The target is a DUF411 domain-containing protein from Gemmatimonadetes, with this sequence: MGVGLAPLGLALLVGGCAPEAAGESGGAAATPSMAMVDATLAATIAETPTITVYKSPTCGCCALWVDHMREAGFELDVLDMDDADLIRVKLDAGVPLQMQTCHTALVGDYVFEGHIPADVIARFLAEKPAAHGLAVPGMPIGSPGMEFGDRVDPYDVIEFDAAGNLSVYESR

Its site is made of loops and helices, where hydrophobic side chains lie among polar and charged ones. The starting binder was an 82-residue helical minibinder: MLEEIKKKVKKNKNPDHAEADEIFKILEEIADEHLDDEEIIFKILDILKLMELSKDKEIMFDAGILYDRIRRKWLEYVEENQ

Predicted structure:
Amino acid sequence: MGVGLAPLGLALLVGGCAPEAAGESGGAAATPSMAMVDATLAATIAETPTITVYKSPTCGCCALWVDHMREAGFELDVLDMDDADLIRVKLDAGVPLQMQTCHTALVGDYVFEGHIPADVIARFLAEKPAAHGLAVPGMPIGSPGMEFGDRVDPYDVIEFDAAGNLSVYESR
Amino acid sequence: MLEEIKKKVKKNKNPDHAEADEIFKILEEIADEHLDDEEIIFKILDILKLMELSKDKEIMFDAGILYDRIRRKWLEYVEENQ
Repeated sequence: MGVGLAPLGLALLVGGCAPEAAGESGGAAATPSMAMVDATLAATIAETPTITVYKSPTCGCCALWVDHMREAGFELDVLDMDDADLIRVKLDAGVPLQMQTCHTALVGDYVFEGHIPADVIARFLAEKPAAHGLAVPGMPIGSPGMEFGDRVDPYDVIEFDAAGNLSVYESR
Repeated sequence: MLEEIKKKVKKNKNPDHAEADEIFKILEEIADEHLDDEEIIFKILDILKLMELSKDKEIMFDAGILYDRIRRKWLEYVEENQ
């Protein structure tokens, strides 16, 4: 009972000590060349097993996203299904409800939900993170498969884990 | 009412944007009032799938976006009311 609430690690919640990143932006000097990044992504794409894509047969933007992925070099197998089966696939794959959108892609143990850029998927797969997957919810105009003239609405690619915890992986 | 909207969508090969937007508004209003009725929700989703076949890219995208939004609202409703 005498355990002081000295888990005053709560003092760590006082943001006064967190500004160390304020002055430091110089770490970019170690960034690999674009040629090396391109070669790494191309190798990752070539080694990726066939991605299974689940969508509604009427989803035109899903089909355009499939085209985008194939143009990047991915192999895809497309499975059209009705609404009830598609909802079940998303639930079984562990896609968080707030992330669910038009199509679901599976490869290995990873889940990719929605209109994610192919280069982002390639980088994610090359990293082999412990995360469960990526999502782009809401079908943002200008995302791959959602191109409409010159309009581009900003969006985040969201990383999620098996417990459904979300974080921003990349912003576009 | 939903059957009449479905027939209109099937017969209107060249809807203008004002007509499509009015249909979208009506469908979302009905969905919001009937989240407890799975049959109504799936009828609405079926109509939106027909509108997704539009050759007009904006209507196709708007239909898909509304489909996704209504489906998500319904799933959240079901989860909250179990």

All structures and effects described here came from a prediction model rather than experiment, and real binding may differ.

The binder met the target with helices 3 and 4. Helix 3 faced target Thr58 and Asp83, while helix 4 ran from target Phe148 past Met146 and Met139 to Leu97. Each swap below changed the binder and was made on the best design so far.

Phe61→Ser, in helix 4, was predicted to be highly detrimental to binding relative to the starting design. The phenyl ring had rested against target Cys61, Met146 and Phe148, and with serine the binder could not be placed reliably. A small polar side chain probably left this hydrophobic patch uncovered.

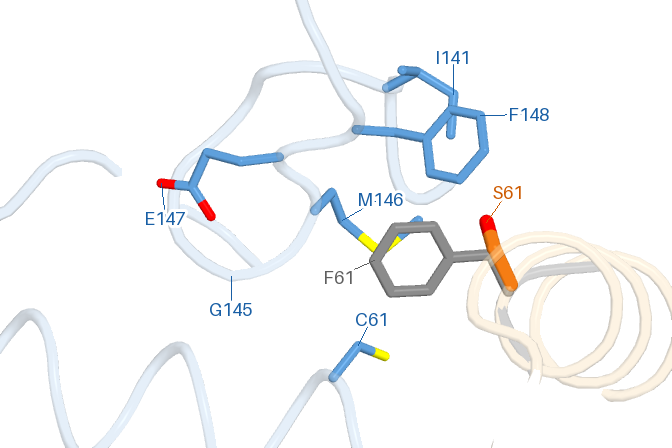
Phe61→Ser overlaid on the earlier pose, with the old side chain gray, the new one orange and target residues, including Cys61, Met146 and Phe148, blue. Each close-up shows one of several predicted models, with close polar atoms joined by dashes; the description keeps to bonds found in a majority of the models.

According to the prediction, the Glu52→Leu design bound far worse than the start. Glu52, in helix 3, had formed a hydrogen bond with target Thr58. Leucine cannot make that bond, which may be why no dependable complex emerged.

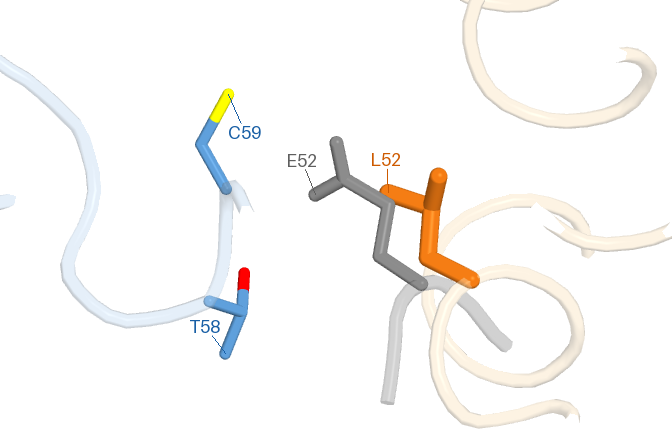
Glu52→Leu beside target Thr58 and Cys59.

The Phe61→Trp design, set against the start, was a much weaker predicted binder. Its position on the target was uncertain. Tryptophan is still aromatic, but its larger ring may not have fitted among target Cys61, Met146 and Phe148.

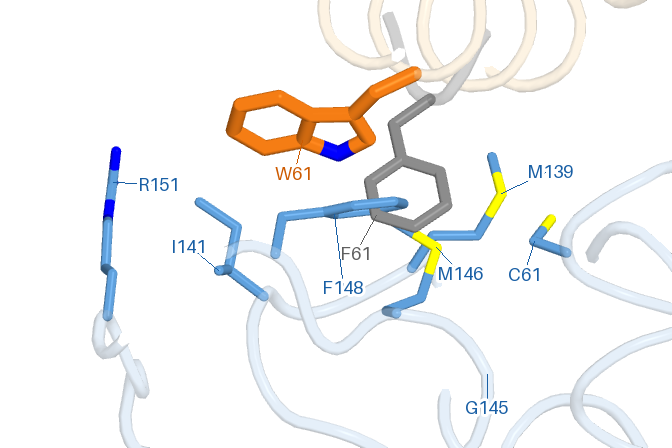
Phe61→Trp with target Cys61, Met139, Met146 and Phe148.

Glu52→Ile was expected to harm binding severely compared with the start. The hydrogen bond to target Thr58 was again impossible, and the binding mode was unresolved. A differently branched hydrocarbon seemed no better a substitute for the carboxylate.

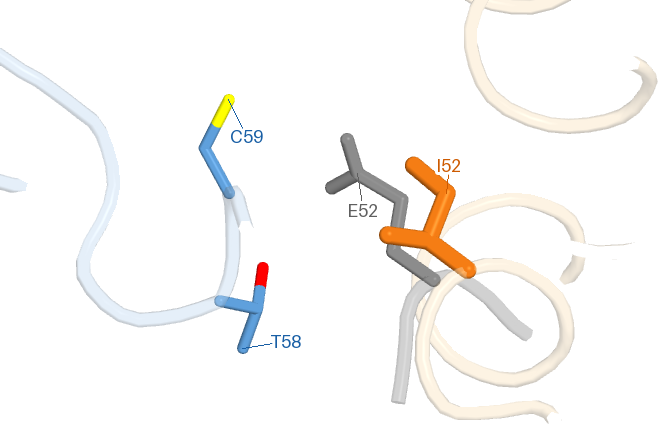
Glu52→Ile near target Thr58 and Cys59.

With Lys49→Arg, Glu52→Leu and Arg71→Gly together, the binder was predicted to bind far worse than the start. Lys49, in helix 3, had made a salt bridge with target Asp83, and Arg71, in helix 4, a hydrogen bond with target Gln100. No new contacts could be trusted. Glu52→Leu had been damaging alone and may have been enough, so the effects of the other swaps stayed unknown.

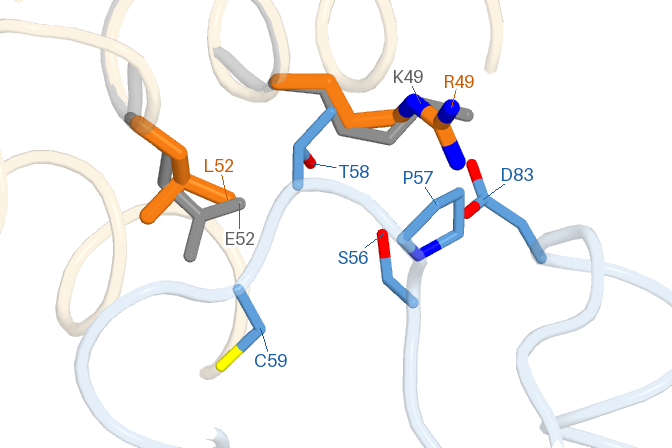
Lys49→Arg and Glu52→Leu overlaid on the earlier pose, with target Thr58 and Asp83.

The Glu52→Thr design was a much weaker computed binder than the start, with no clear placement on the target. Threonine can form hydrogen bonds, but it is shorter than glutamate and uncharged. Engaging target Thr58 probably took glutamate's reach, its charge or both.

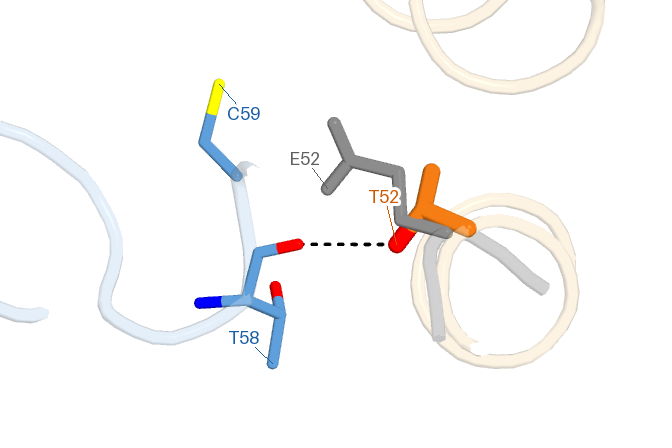
Glu52→Thr next to target Thr58 and Cys59.

Combining Glu58→Arg, Met60→Tyr and Glu79→Tyr was predicted to be very harmful to binding relative to the start. These helix 4 residues had touched target Phe148, Gly60 and Leu97, respectively. A charge reversal and two bulky rings arrived together, and the complex was too uncertain to show which mattered.

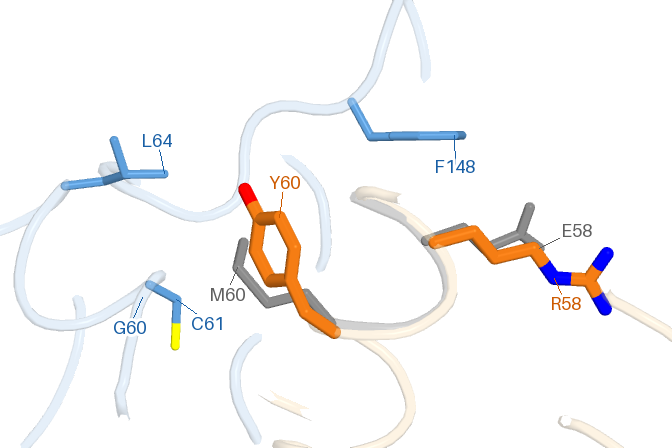
Met60→Tyr and Glu58→Arg overlaid on the earlier pose, with target Gly60 and Phe148.

In the prediction, the Met60→Ile design bound far worse than the start. Met60 had lain against target Gly60, where the lack of a side chain exposes the backbone. The new design found no convincing fit, perhaps because isoleucine branches near its own backbone and adapts less readily to such a surface.

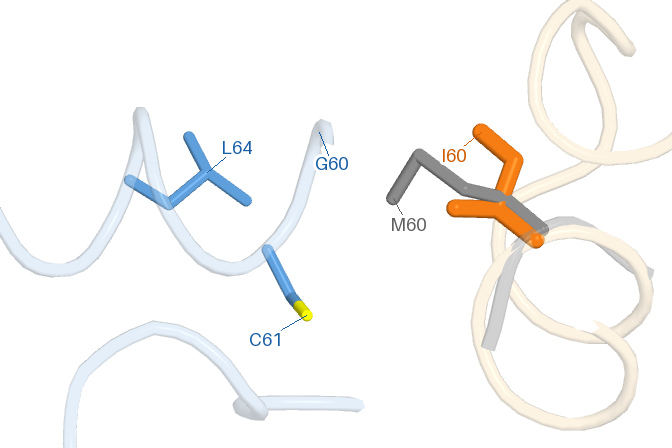
Met60→Ile overlaid on the earlier pose, by target Gly60, Cys61 and Leu64.

The design carrying Glu52→Val, Tyr67→Phe and Arg72→Lys was a much weaker modelled binder than the start. All three original residues had made hydrogen bonds to the target: Glu52 to Thr58 and, from helix 4, Tyr67 to Asp83 and Arg72 to the backbone of Gln100. Valine and phenylalanine cannot keep those bonds, but with no reliable structure and three swaps at once, the loss could not be apportioned.

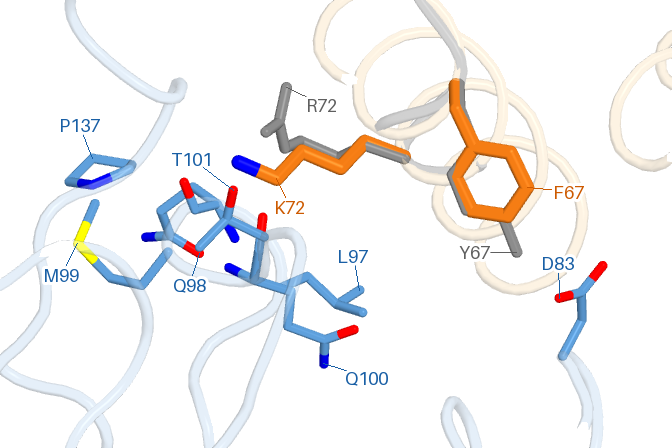
Arg72→Lys and Tyr67→Phe overlaid on the earlier pose, with target Asp83 and Gln100.

Met60→Arg was expected to be strongly detrimental to binding against the same baseline, and it left the binder's placement in doubt. Arginine is long and flexible, but it probably brought a charge to a close contact with target Gly60 that suited neutral methionine.

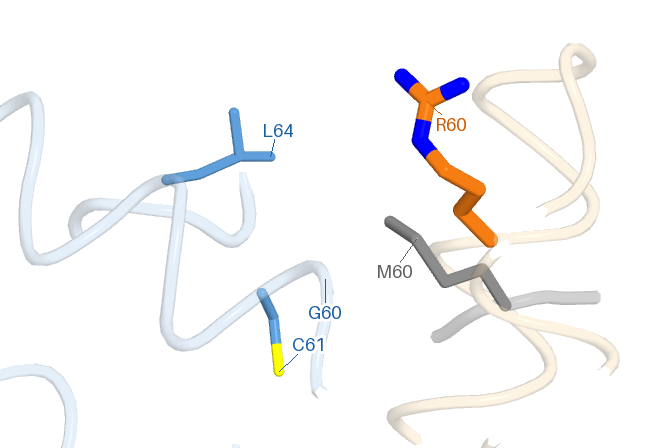
Met60→Arg near target Gly60, Cys61 and Leu64.

According to the prediction, the Arg71→Met design bound better than the start. Arg71 had hydrogen-bonded to target Gln100 but also pressed against target Lys90, another positive charge. Methionine instead settled against target Ile87, and binder Phe42 gained a contact with target Asp83. Relief of the repulsion and the new hydrophobic contact apparently outweighed the lost hydrogen bond. This became the best design so far, and Met71 was carried forward.

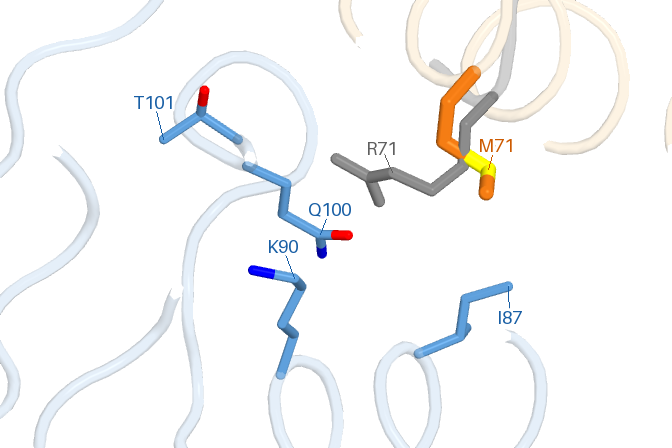
Arg71→Met with target Ile87, Lys90 and Gln100.

Adding Phe61→Met gave a stronger predicted binder than the Met71 design. In that design, Phe61 had touched target Cys61, Leu64, Met146 and Phe148. Methionine exchanged Leu64 for Glu147 and kept the rest, although binder Lys57 stopped leaning on target Phe148 and binder Ile65 on target Met139. A flexible hydrophobic chain may have suited the patch better than a ring, but the contacts alone did not explain the gain. Met61 joined Met71 in the best design so far.

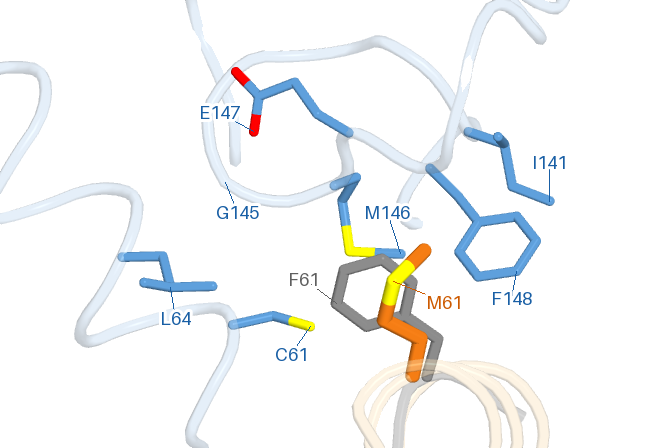
Phe61→Met among target Cys61, Leu64, Met146, Glu147 and Phe148.

Met61→Ile, Gly64→Tyr and Tyr67→Asn together were predicted to be highly detrimental to binding relative to the best design so far. Met61 had covered the patch around target Phe148, Gly64 in the same helix had just grazed target Met139, and Tyr67 had hydrogen-bonded to target Asp83. No trustworthy arrangement resulted. A tyrosine may have had no room where glycine sat, though that swap was not tested alone.

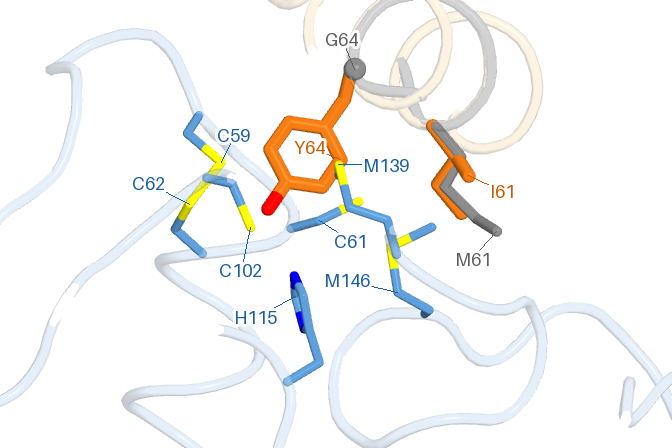
Met61→Ile and Gly64→Tyr overlaid on the earlier pose, with target Cys61, Met139 and Met146.

The Asp37→Asn design was predicted to bind about as well as the best design so far. Neither residue at this loop position kept in contact with the target, so removing the charge presumably mattered little. The swap was not kept.

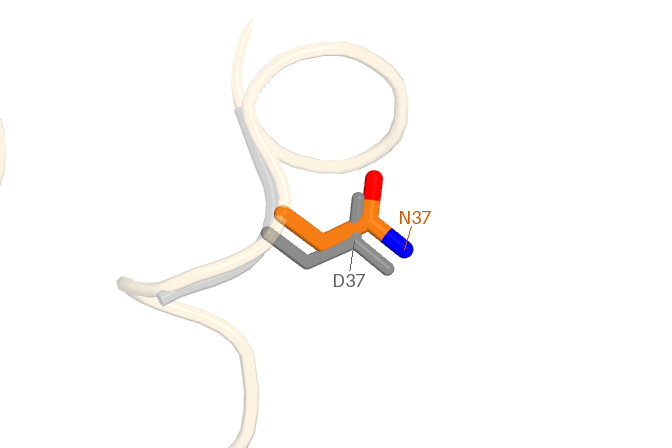
Asp37→Asn, with no target residue near enough to be drawn.

The design with Phe42→Trp, Asp68→Ala and Arg72→Phe, set against the best design so far, was a far weaker predicted binder. Phe42, in helix 3, had touched target Asp83. In helix 4, Asp68 had hydrogen-bonded to target Thr101, and Arg72 to the backbone of target Gln100. Losing both polar side chains plausibly explained the poorly defined complex, though the larger ring at position 42 may have contributed.

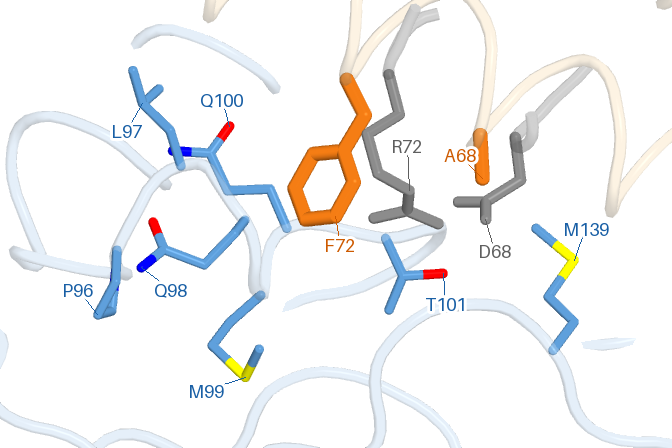
Arg72→Phe and Asp68→Ala with target Gln100, Thr101 and Met139.

Asp68→Gly alone was expected to weaken binding greatly compared with the best design so far. Besides its hydrogen bond, Asp68 had nestled against target Thr101 and Met139, and with glycine the binder had no well-defined position. Glycine removes the side chain and also tends to loosen helices, and either effect could have been responsible.

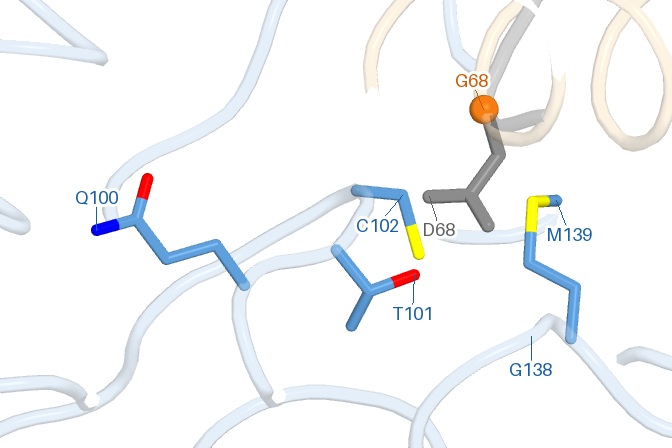
Asp68→Gly overlaid on the earlier pose, near target Thr101 and Met139.

According to the prediction, the design with Leu45→Phe, Met61→Ile and Tyr67→Lys bound better than the best design so far. Lys67 made a salt bridge with target Asp83 in place of tyrosine's hydrogen bond, and binder Asp46 no longer sat close to that like charge. Phe45, in helix 3, only brushed target Asp83, where leucine had made no lasting contact. Ile61 kept only target Phe148 among methionine's partners. Better charge pairing was a plausible cause, but no swap was isolated. All three were kept.

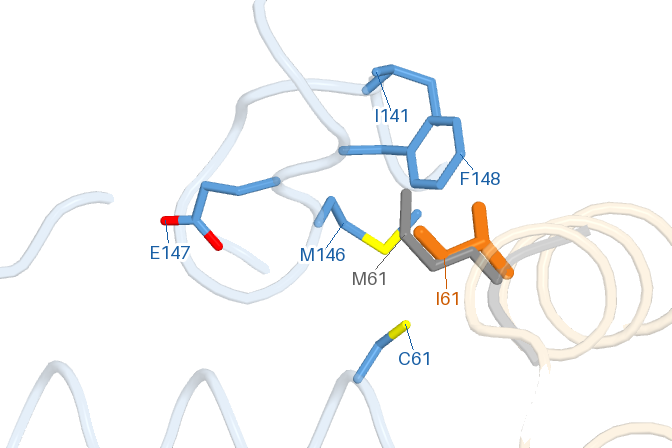
Met61→Ile with target Cys61, Met146 and Phe148.

That design was the best overall and was predicted to bind far better than the start. It carried Leu45→Phe, Phe61→Ile, Tyr67→Lys and Arg71→Met, giving this sequence: MLEEIKKKVKKNKNPDHAEADEIFKILEEIADEHLDDEEIIFKIFDILKLMELSKDKEIMIDAGILKDRIMRKWLEYVEENQ

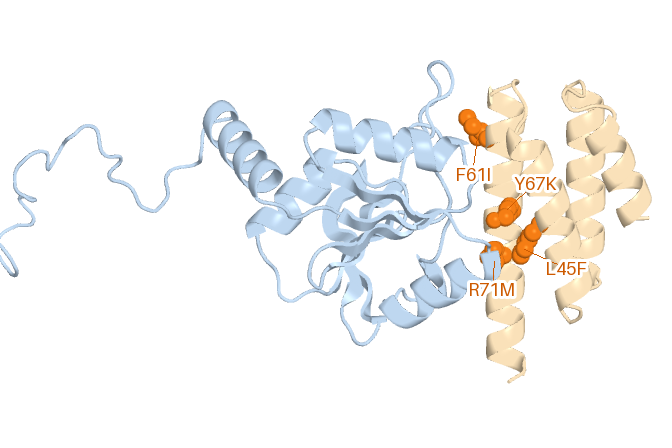
The final complex, with the target pale blue, the binder pale orange and the side chains that differ from the start as orange spheres.

For this target, the predictions favored hydrophobic side chains of moderate size along binder helix 4. Methionine at 71 reached target Ile87 and avoided a positive charge beside target Lys90. Position 61, against target Phe148, did well with methionine and accepted isoleucine in the final combination, whereas serine and tryptophan fared badly. At 60, over target Gly60, methionine was preferred to both isoleucine and arginine.

Around these, the predictions favored specific polar partners: binder Glu52 for target Thr58, Asp68 for target Thr101, and Lys49 and Lys67 for target Asp83, with Arg72 for the backbone of target Gln100. The evidence was firmest at 52 and 68, since 49, 67 and 72 changed only in combinations. The swaps to avoid were shorter, uncharged residues at 52, removal of the side chain at 68 and, less certainly, a bulky residue in place of Gly64.